Engineer: The target is a bacterial lipocalin-like domain-containing protein: MTNPLDGKYRITSTTSYQGPIEKRSDGETEIRDGKTSRIDDAKCKWTSTFEILNDNEVKMTSVADPTNSAIDFLLTAPDGTPTREVTTYVANLKLSRKGDDKIQMSGQIHYGSDVVFLTMRKIGP

The starting nanobody, numbered sequentially like the target, is: QVQLVESGGALVQPGGSLRLSCAASGFTSPPLFTRWYRQAPGKEREWVAGMLRFMGLISYEDSVKGRFTISRDDARNTVYLQMNSLKPEDTAVYYCNVGSGGDYWGQGTQVTVSS

Here is the predicted structure of the unmutated complex.
Amino acid sequence: MTNPLDGKYRITSTTSYQGPIEKRSDGETEIRDGKTSRIDDAKCKWTSTFEILNDNEVKMTSVADPTNSAIDFLLTAPDGTPTREVTTYVANLKLSRKGDDKIQMSGQIHYGSDVVFLTMRKIGP
Amino acid sequence: QVQLVESGGALVQPGGSLRLSCAASGFTSPPLFTRWYRQAPGKEREWVAGMLRFMGLISYEDSVKGRFTISRDDARNTVYLQMNSLKPEDTAVYYCNVGSGGDYWGQGTQVTVSS
């Protein structure tokens, strides 16, 4: 049994509010069994899960684990504070889809009063 | 107050290499993203490469993929753009763009690729 959201995705992101925002591409990722996993260039481990709530919403839960990151690496927690702790981000994404090949999810990640707007668009199986 | 200073732009021959730097200071929280843009004379500013802390993402515009590499040095609060195999069409003013509580831009650094 495969997850309906499985596939390759292009991610674009913008910050709220204070300047021009490029909406090209901030990266690509792959959802398998409703999950993504990545170790970034700072050696922070990112794992995300995607749960379809209804026809129009997906709950994304992302966990950043900076255990192996350099001592000066800091995450921005959901309350906006710098942290070296394992940190969890939760977002409800708006789901828009036409069949299995035209899937888009968009939503917001909050960092205190700051926001990153995220769009994930399926680009392949 | 936040300051971004690009450096490293120069005149180089086709096939050459340059490393651009974007030094950041005055941030109260870690950057959420860092991006490089460029603007050639008479053209619109275009995105070149980006680094998003969320999910640890790095990406490149198609025409520079495999030639340009974005990287960072968190100890120096600096982001780099390593540019290899430079072509005349890479000639532009290069800008860094940083998001952290706001959307900030540097002054730009000129890269000229000409024989």

Analyst: All structures and changes in binding here are predictions, not measurements.

Engineer: The first mutant has proline in place of Leu32 in CDR1 and phenylalanine in place of Met55 in CDR2. What do those residues touch, and what happens?

Analyst: Leu32 rests on the target's Thr76, Tyr111 and Val116, while Met55 meets its Ile11 and makes a backbone hydrogen bond to its Arg38. Predicted affinity is about the same, so the starting design remains the parent sequence. Phe55 reaches target Ser48, Met60 and Leu118, but the Arg38 bond goes and Pro32 loses Thr76. Gains and losses may cancel.

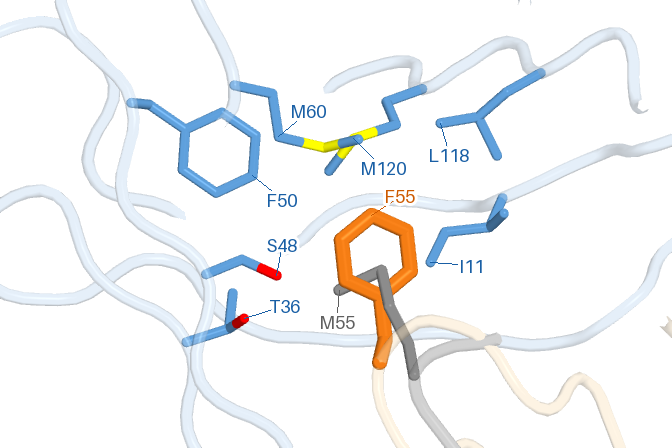
Phenylalanine in place of Met55 near target Ile11, Met60 and Leu118, with the old side chain gray, the new one orange and target residues blue. Here and below, any dashes link polar atoms that lie close in one sampled model; a bond that most other predictions lack is treated as absent in the text.

Engineer: What about leucine in place of Phe54, also in CDR2?

Analyst: Phe54 sits among target Trp46, Met60, Ser62, Tyr89 and Ile109. The mutant is predicted to bind about as well and is not kept. Leucine loses Met60 and Ser62 but holds the rest, apparently enough for this largely hydrophobic pocket.

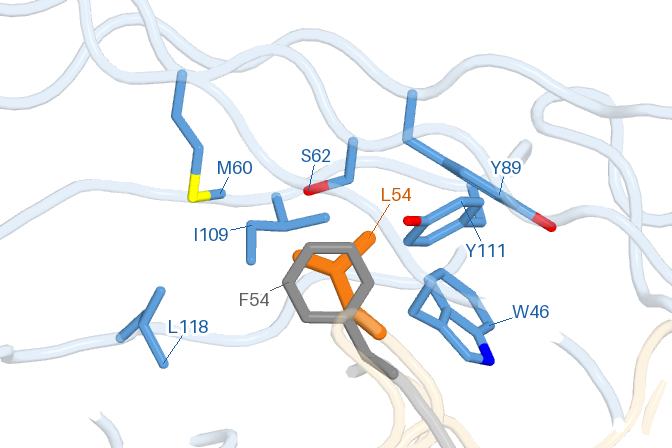
Leucine in place of Phe54, with target Trp46, Tyr89 and Ile109.

Engineer: And that leucine together with threonine in place of Phe33 and tyrosine in place of Arg35, both in CDR1?

Analyst: Phe33 lies against target Thr15, and Arg35 bonds to target Ser13 and forms a salt bridge with Asp26. Predicted affinity is again little changed, and the parent sequence stays. Thr33 only grazes the target, but Tyr35 settles against its Thr15, Lys23 and Arg24, perhaps offsetting the lost polar bonds.

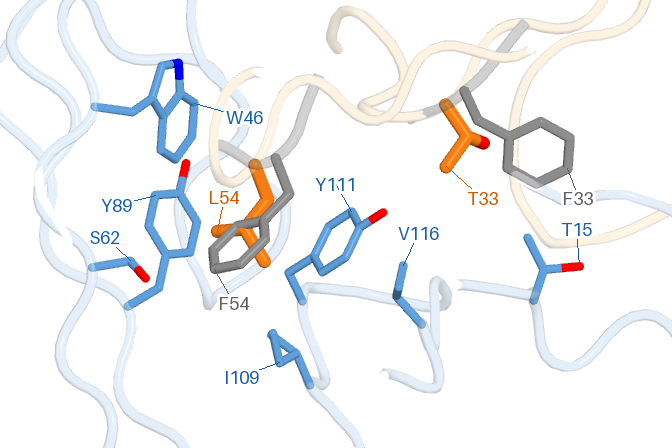
Leucine in place of Phe54 and threonine in place of Phe33, with target Thr15, Trp46 and Tyr89.

Engineer: How about histidine in place of Arg35 and tryptophan in place of Met55?

Analyst: Arg35 holds target Ser13 and Asp26, and Met55 touches Ile11 and Arg38. This mutant is predicted to bind more tightly and becomes the parent sequence. His35 has no stable contact. Trp55 keeps the methionine's partners, adds target Trp46, Phe50, Met60, Leu118 and Met120, and hydrogen-bonds to Ser48 and Ser62. A large ring with a polar NH plausibly suits this cavity, though the paired mutations leave the credit uncertain.

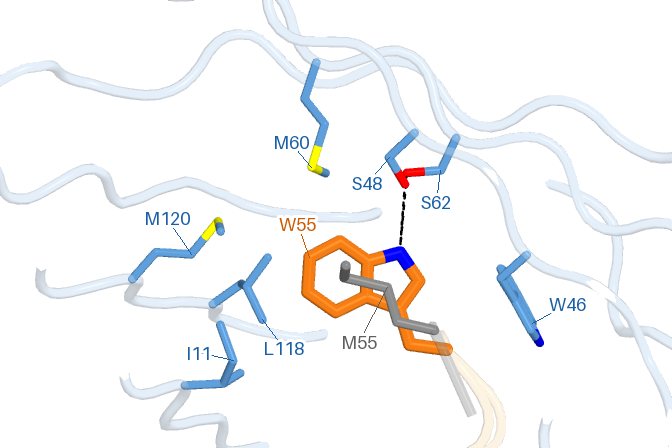
Tryptophan in place of Met55, with target Ile11, Trp46, Ser48 and Met120.

Engineer: Next is histidine in place of Gly56 in CDR2, with methionine in place of Gly102 in CDR3.

Analyst: Gly56 brushes target Arg38, Asp40 and Trp46, and Gly102 has no lasting partner. The pair is predicted to bind far worse and is dropped. His56 meets target Asp40 and bonds to Asp41, while Met102 finds nothing. The contacts don't explain the loss, but either loop may need glycine's backbone freedom.

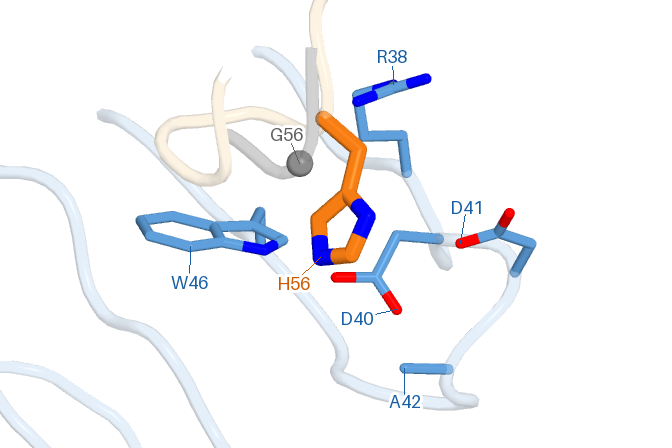
Histidine in place of Gly56, with target Arg38, Asp40 and Asp41.

Engineer: What does histidine in place of Ser29 in CDR1 do?

Analyst: Ser29 hardly reaches target Gly80. Predicted affinity is higher, and His29 joins the parent sequence. It leans on target Thr76 and hydrogen-bonds to Asp114, while the binder's Arg72 gains a salt bridge to target Asp41. The longer side chain probably spans a gap that serine cannot.

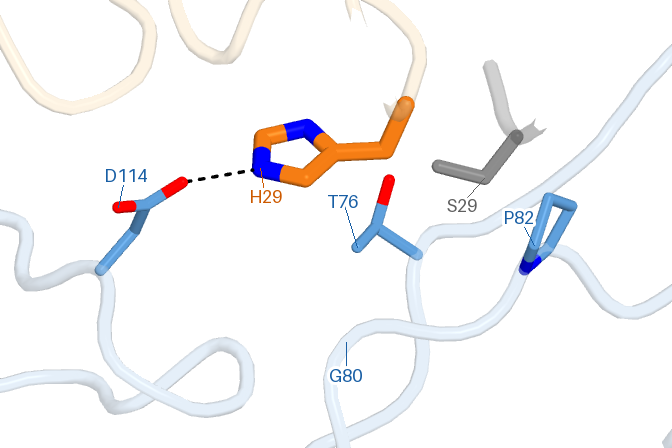
Histidine in place of Ser29, with target Thr76, Gly80 and Asp114.

Engineer: And histidine in place of Ser59 in CDR2?

Analyst: Ser59 hydrogen-bonds to the backbone of target Ser25 and touches Asp26. The mutant is predicted to bind more weakly, so serine stays. Histidine lies along target Ser25, Asp26 and Gly27 without that bond, suggesting that a small hydroxyl fits this stretch of backbone better.

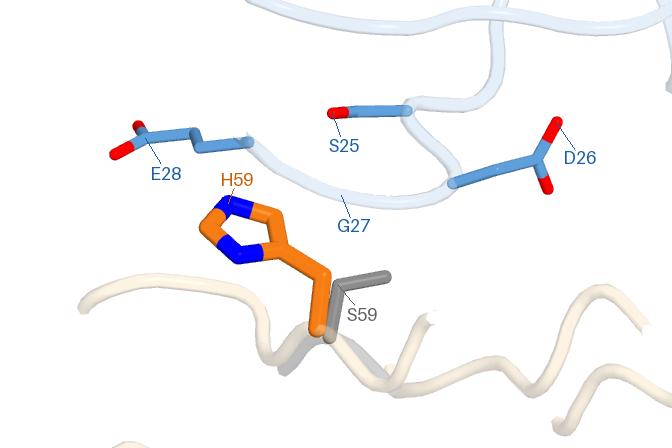
Histidine in place of Ser59, with target Ser25, Asp26 and Gly27.

Engineer: What about arginine in place of Phe33?

Analyst: Phe33 now covers target Thr14, Thr15 and Arg24. Predicted affinity scarcely moves, and the mutation is not adopted. Arg33 reaches target Ser13 but brings its positive charge near Arg24, which may cancel any benefit.

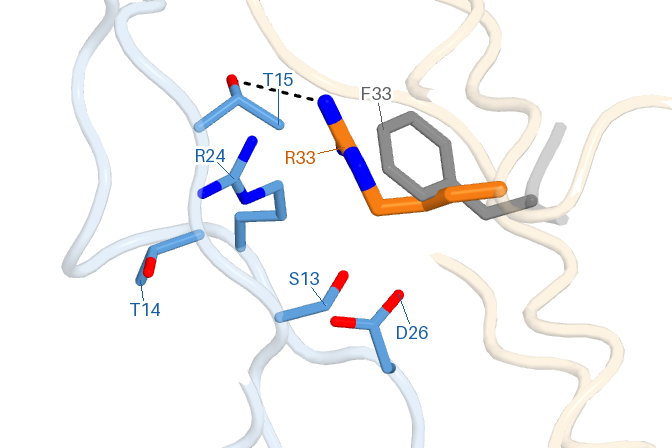
Arginine in place of Phe33, with target Ser13, Thr15 and Arg24.

Engineer: Suppose CDR2 has threonine in place of Leu57 and arginine in place of Ser59.

Analyst: Leu57 contacts target Ile11, Asp26 and Arg38, and Ser59 bonds to the Ser25 backbone. This mutant is predicted to bind much worse and is discarded. It has no reliable modelled position on the target. Lost hydrophobic contact at 57 or crowding at 59 could be responsible.

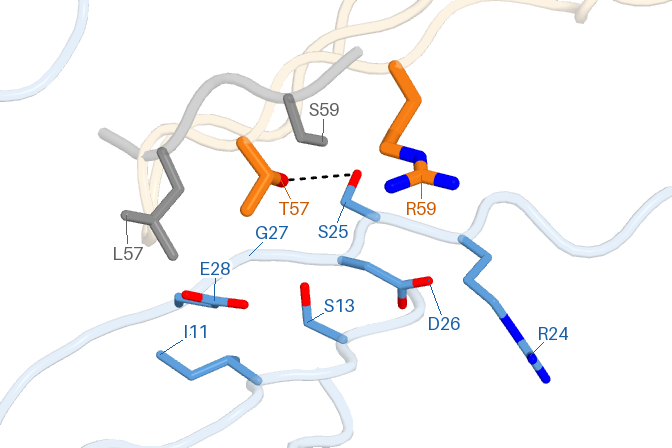
Threonine in place of Leu57 and arginine in place of Ser59, with target Ile11, Ser25 and Asp26.

Engineer: Now take tyrosine in place of Phe54, leucine in place of Gly101 and alanine in place of Gly102.

Analyst: Phe54 occupies its pocket, and the CDR3 glycines skim target Asp114 and Thr15, respectively. Predicted affinity is lower, so the parent sequence stands. Tyr54 bonds to target Ser62 but loses Met60 and Leu118, and the CDR3 replacements touch little. The binder shifts, and its His29 loses the bond to target Asp114. The added hydroxyl or a stiffer CDR3 might cause that movement.

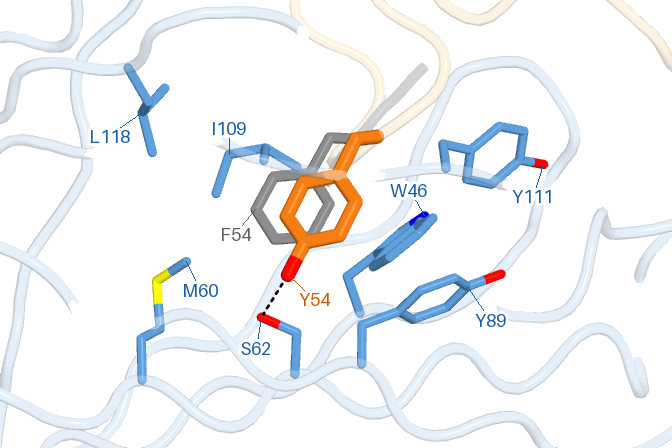
Tyrosine in place of Phe54, with target Trp46, Ser62 and Tyr89.

Engineer: What of arginine in place of Phe33, isoleucine in place of Arg53 in CDR2, and glutamine in place of Gly99 in CDR3?

Analyst: Phe33 covers target Thr14, Thr15 and Arg24, Arg53 bonds to the backbone of target Leu74, and Gly99 just reaches Thr15. The mutant is predicted to bind better, and all three mutations carry forward. Arg33 hydrogen-bonds to target Ser13, though still near Arg24. Ile53 nestles against target Thr76 and Tyr111, and Gln99 against Thr15. The binder's His29 switches its bond from Asp114 to Thr76. Arg33 alone made little difference, so the gain probably depends on the other mutations or on the combination.

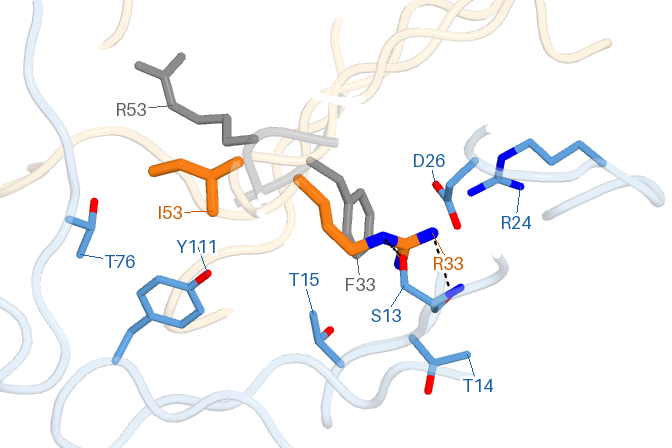
Arginine in place of Phe33 and isoleucine in place of Arg53, with target Ser13, Thr76 and Tyr111.

Engineer: Then asparagine in place of Arg33, with tyrosine in place of Leu57?

Analyst: Arg33 engages target Ser13, Thr14 and Thr15, and Leu57 touches Ile11 and Asp26. Predicted affinity is much lower, and neither mutation is kept. Asn33 retains a Ser13 bond and Tyr57 adds bonds to target Glu28 and Arg38, but the binder's His29 loses target Thr76. The bulkier ring may be accommodated at CDR1's expense, although Asn33 could also contribute.

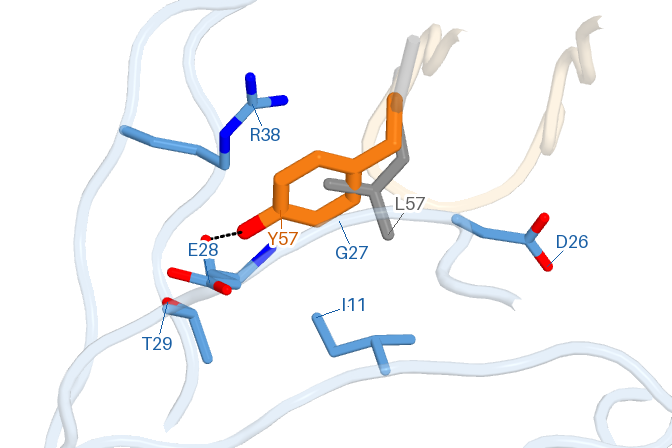
Tyrosine in place of Leu57, with target Ile11, Glu28 and Arg38.

Engineer: How about lysine in place of Arg33, arginine in place of Leu52 in CDR2, and isoleucine in place of Leu57?

Analyst: Arg33 bonds to target Ser13, Leu52 sits against Ser13 and Val116, and Leu57 against Ile11 and Asp26. The mutant is predicted to bind far more weakly and is set aside. No dependable arrangement emerges for the complex. Burying a charge beside target Val116 is one possible cause, but the mutations cannot be separated.

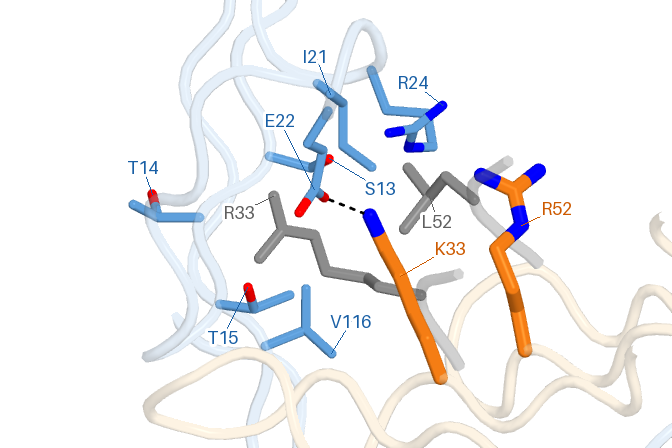
Lysine in place of Arg33 and arginine in place of Leu52, with target Ser13, Arg24 and Val116.

Engineer: And asparagine in place of Leu52, leucine in place of Gly56 and threonine in place of Ser59?

Analyst: Leu52 meets target Ser13 and Val116, Gly56 lies near Arg38, Asp40 and Trp46, and Ser59 bonds to Ser25. Predicted affinity is far lower, leaving the parent sequence unchanged. The binder's placement is uncertain, so I can only suggest that position 52 misses its hydrophobic side chain or that 56 and 59 lack room.

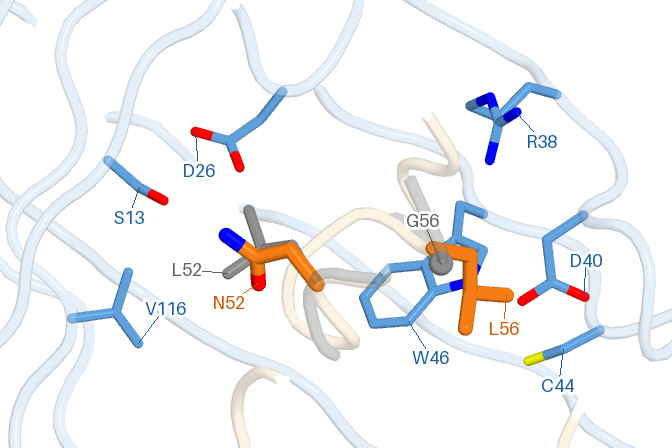
Leucine in place of Gly56 and asparagine in place of Leu52, overlaid on the parent sequence's pose, with target Arg38, Trp46 and Val116.

Engineer: What about glutamine in place of Leu52, valine in place of Ile53, and proline in place of Ser100 in CDR3?

Analyst: Leu52 contacts target Ser13 and Val116, Ile53 contacts Thr76 and Tyr111, and Ser100 grazes Asp114. This combination is predicted to bind much worse and is not retained. There is no trustworthy bound structure to inspect. Weaker hydrophobic packing in CDR2, or proline constraining CDR3, could account for it.

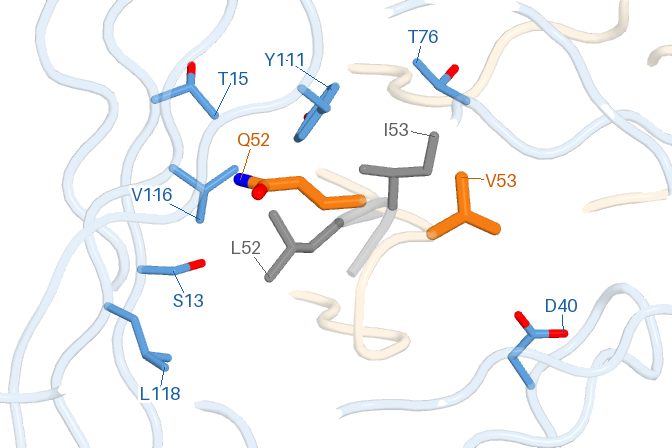
Glutamine in place of Leu52 and valine in place of Ile53, with target Thr76, Tyr111 and Val116.

Engineer: What happens with arginine back in place of His35?

Analyst: His35 makes only glancing contact with target Arg24. Predicted affinity is essentially unchanged, so histidine remains. Arg35 forms a salt bridge with target Glu22 to no evident benefit. That suggests Trp55 supplied the earlier gain when positions 35 and 55 changed together.

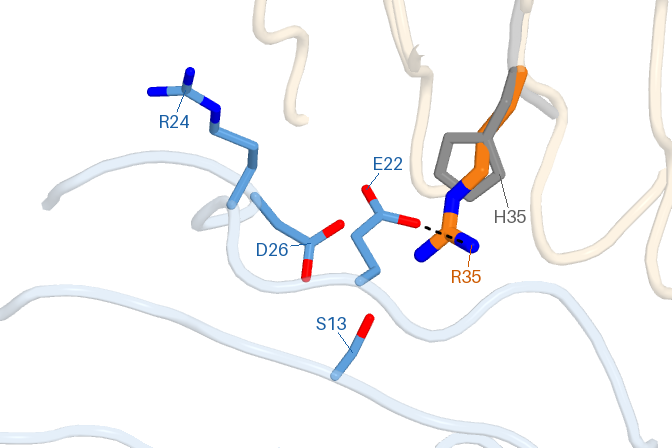
Arginine in place of His35, with target Glu22, Arg24 and Asp26.

Engineer: And glutamine in place of Leu52, with arginine in place of Gly101?

Analyst: Leu52 rests on target Ser13 and Val116, and Gly101's backbone bonds to Asp114. The mutant is predicted to bind far more weakly and is dropped. Gln52 bonds to target Ser13 and Arg101 forms a salt bridge with Asp114, but the Val116 contact goes, as do the bonds from the binder's His29 and Pro30 to target Thr76. The new polar contacts seemingly cannot repay those losses.

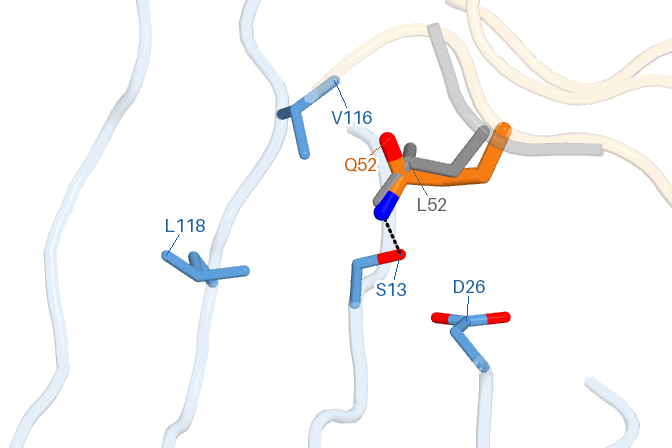
Glutamine in place of Leu52, with target Ser13 and Val116.

Engineer: Which design is best overall?

Analyst: The one carrying His29, Arg33, His35, Ile53, Trp55 and Gln99, which is predicted to bind far better than the start: QVQLVESGGALVQPGGSLRLSCAASGFTHPPLRTHWYRQAPGKEREWVAGMLIFWGLISYEDSVKGRFTISRDDARNTVYLQMNSLKPEDTAVYYCNVQSGGDYWGQGTQVTVSS

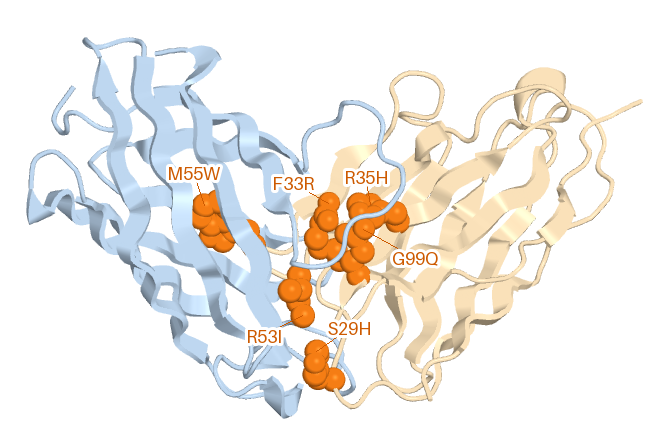
The final complex, with the target pale blue, the binder pale orange and side chains that differ from the start as orange spheres.

Engineer: So what does this target want from a binder?

Analyst: The predictions favor a hydrophobic CDR2 reaching into its cavity: tryptophan at 55 against target Ile11, Phe50 and Met120, and phenylalanine or leucine at 54 against Trp46, Tyr89 and Ile109. Around them, they favor aliphatic side chains at 52, 53 and 57, and a small serine at 59 bonding to the target's backbone. In CDR1, histidine at 29 is favored beside target Thr76, while positions 33 and 35 tolerate some variety.

They disfavor histidine at 59. Polar residues at 52, replacements for Leu57, and side chains in place of glycines 56, 101 and 102 also look risky, though each appeared only alongside other mutations. An extra hydrogen bond or salt bridge does not ensure higher predicted affinity, especially when existing packing is lost.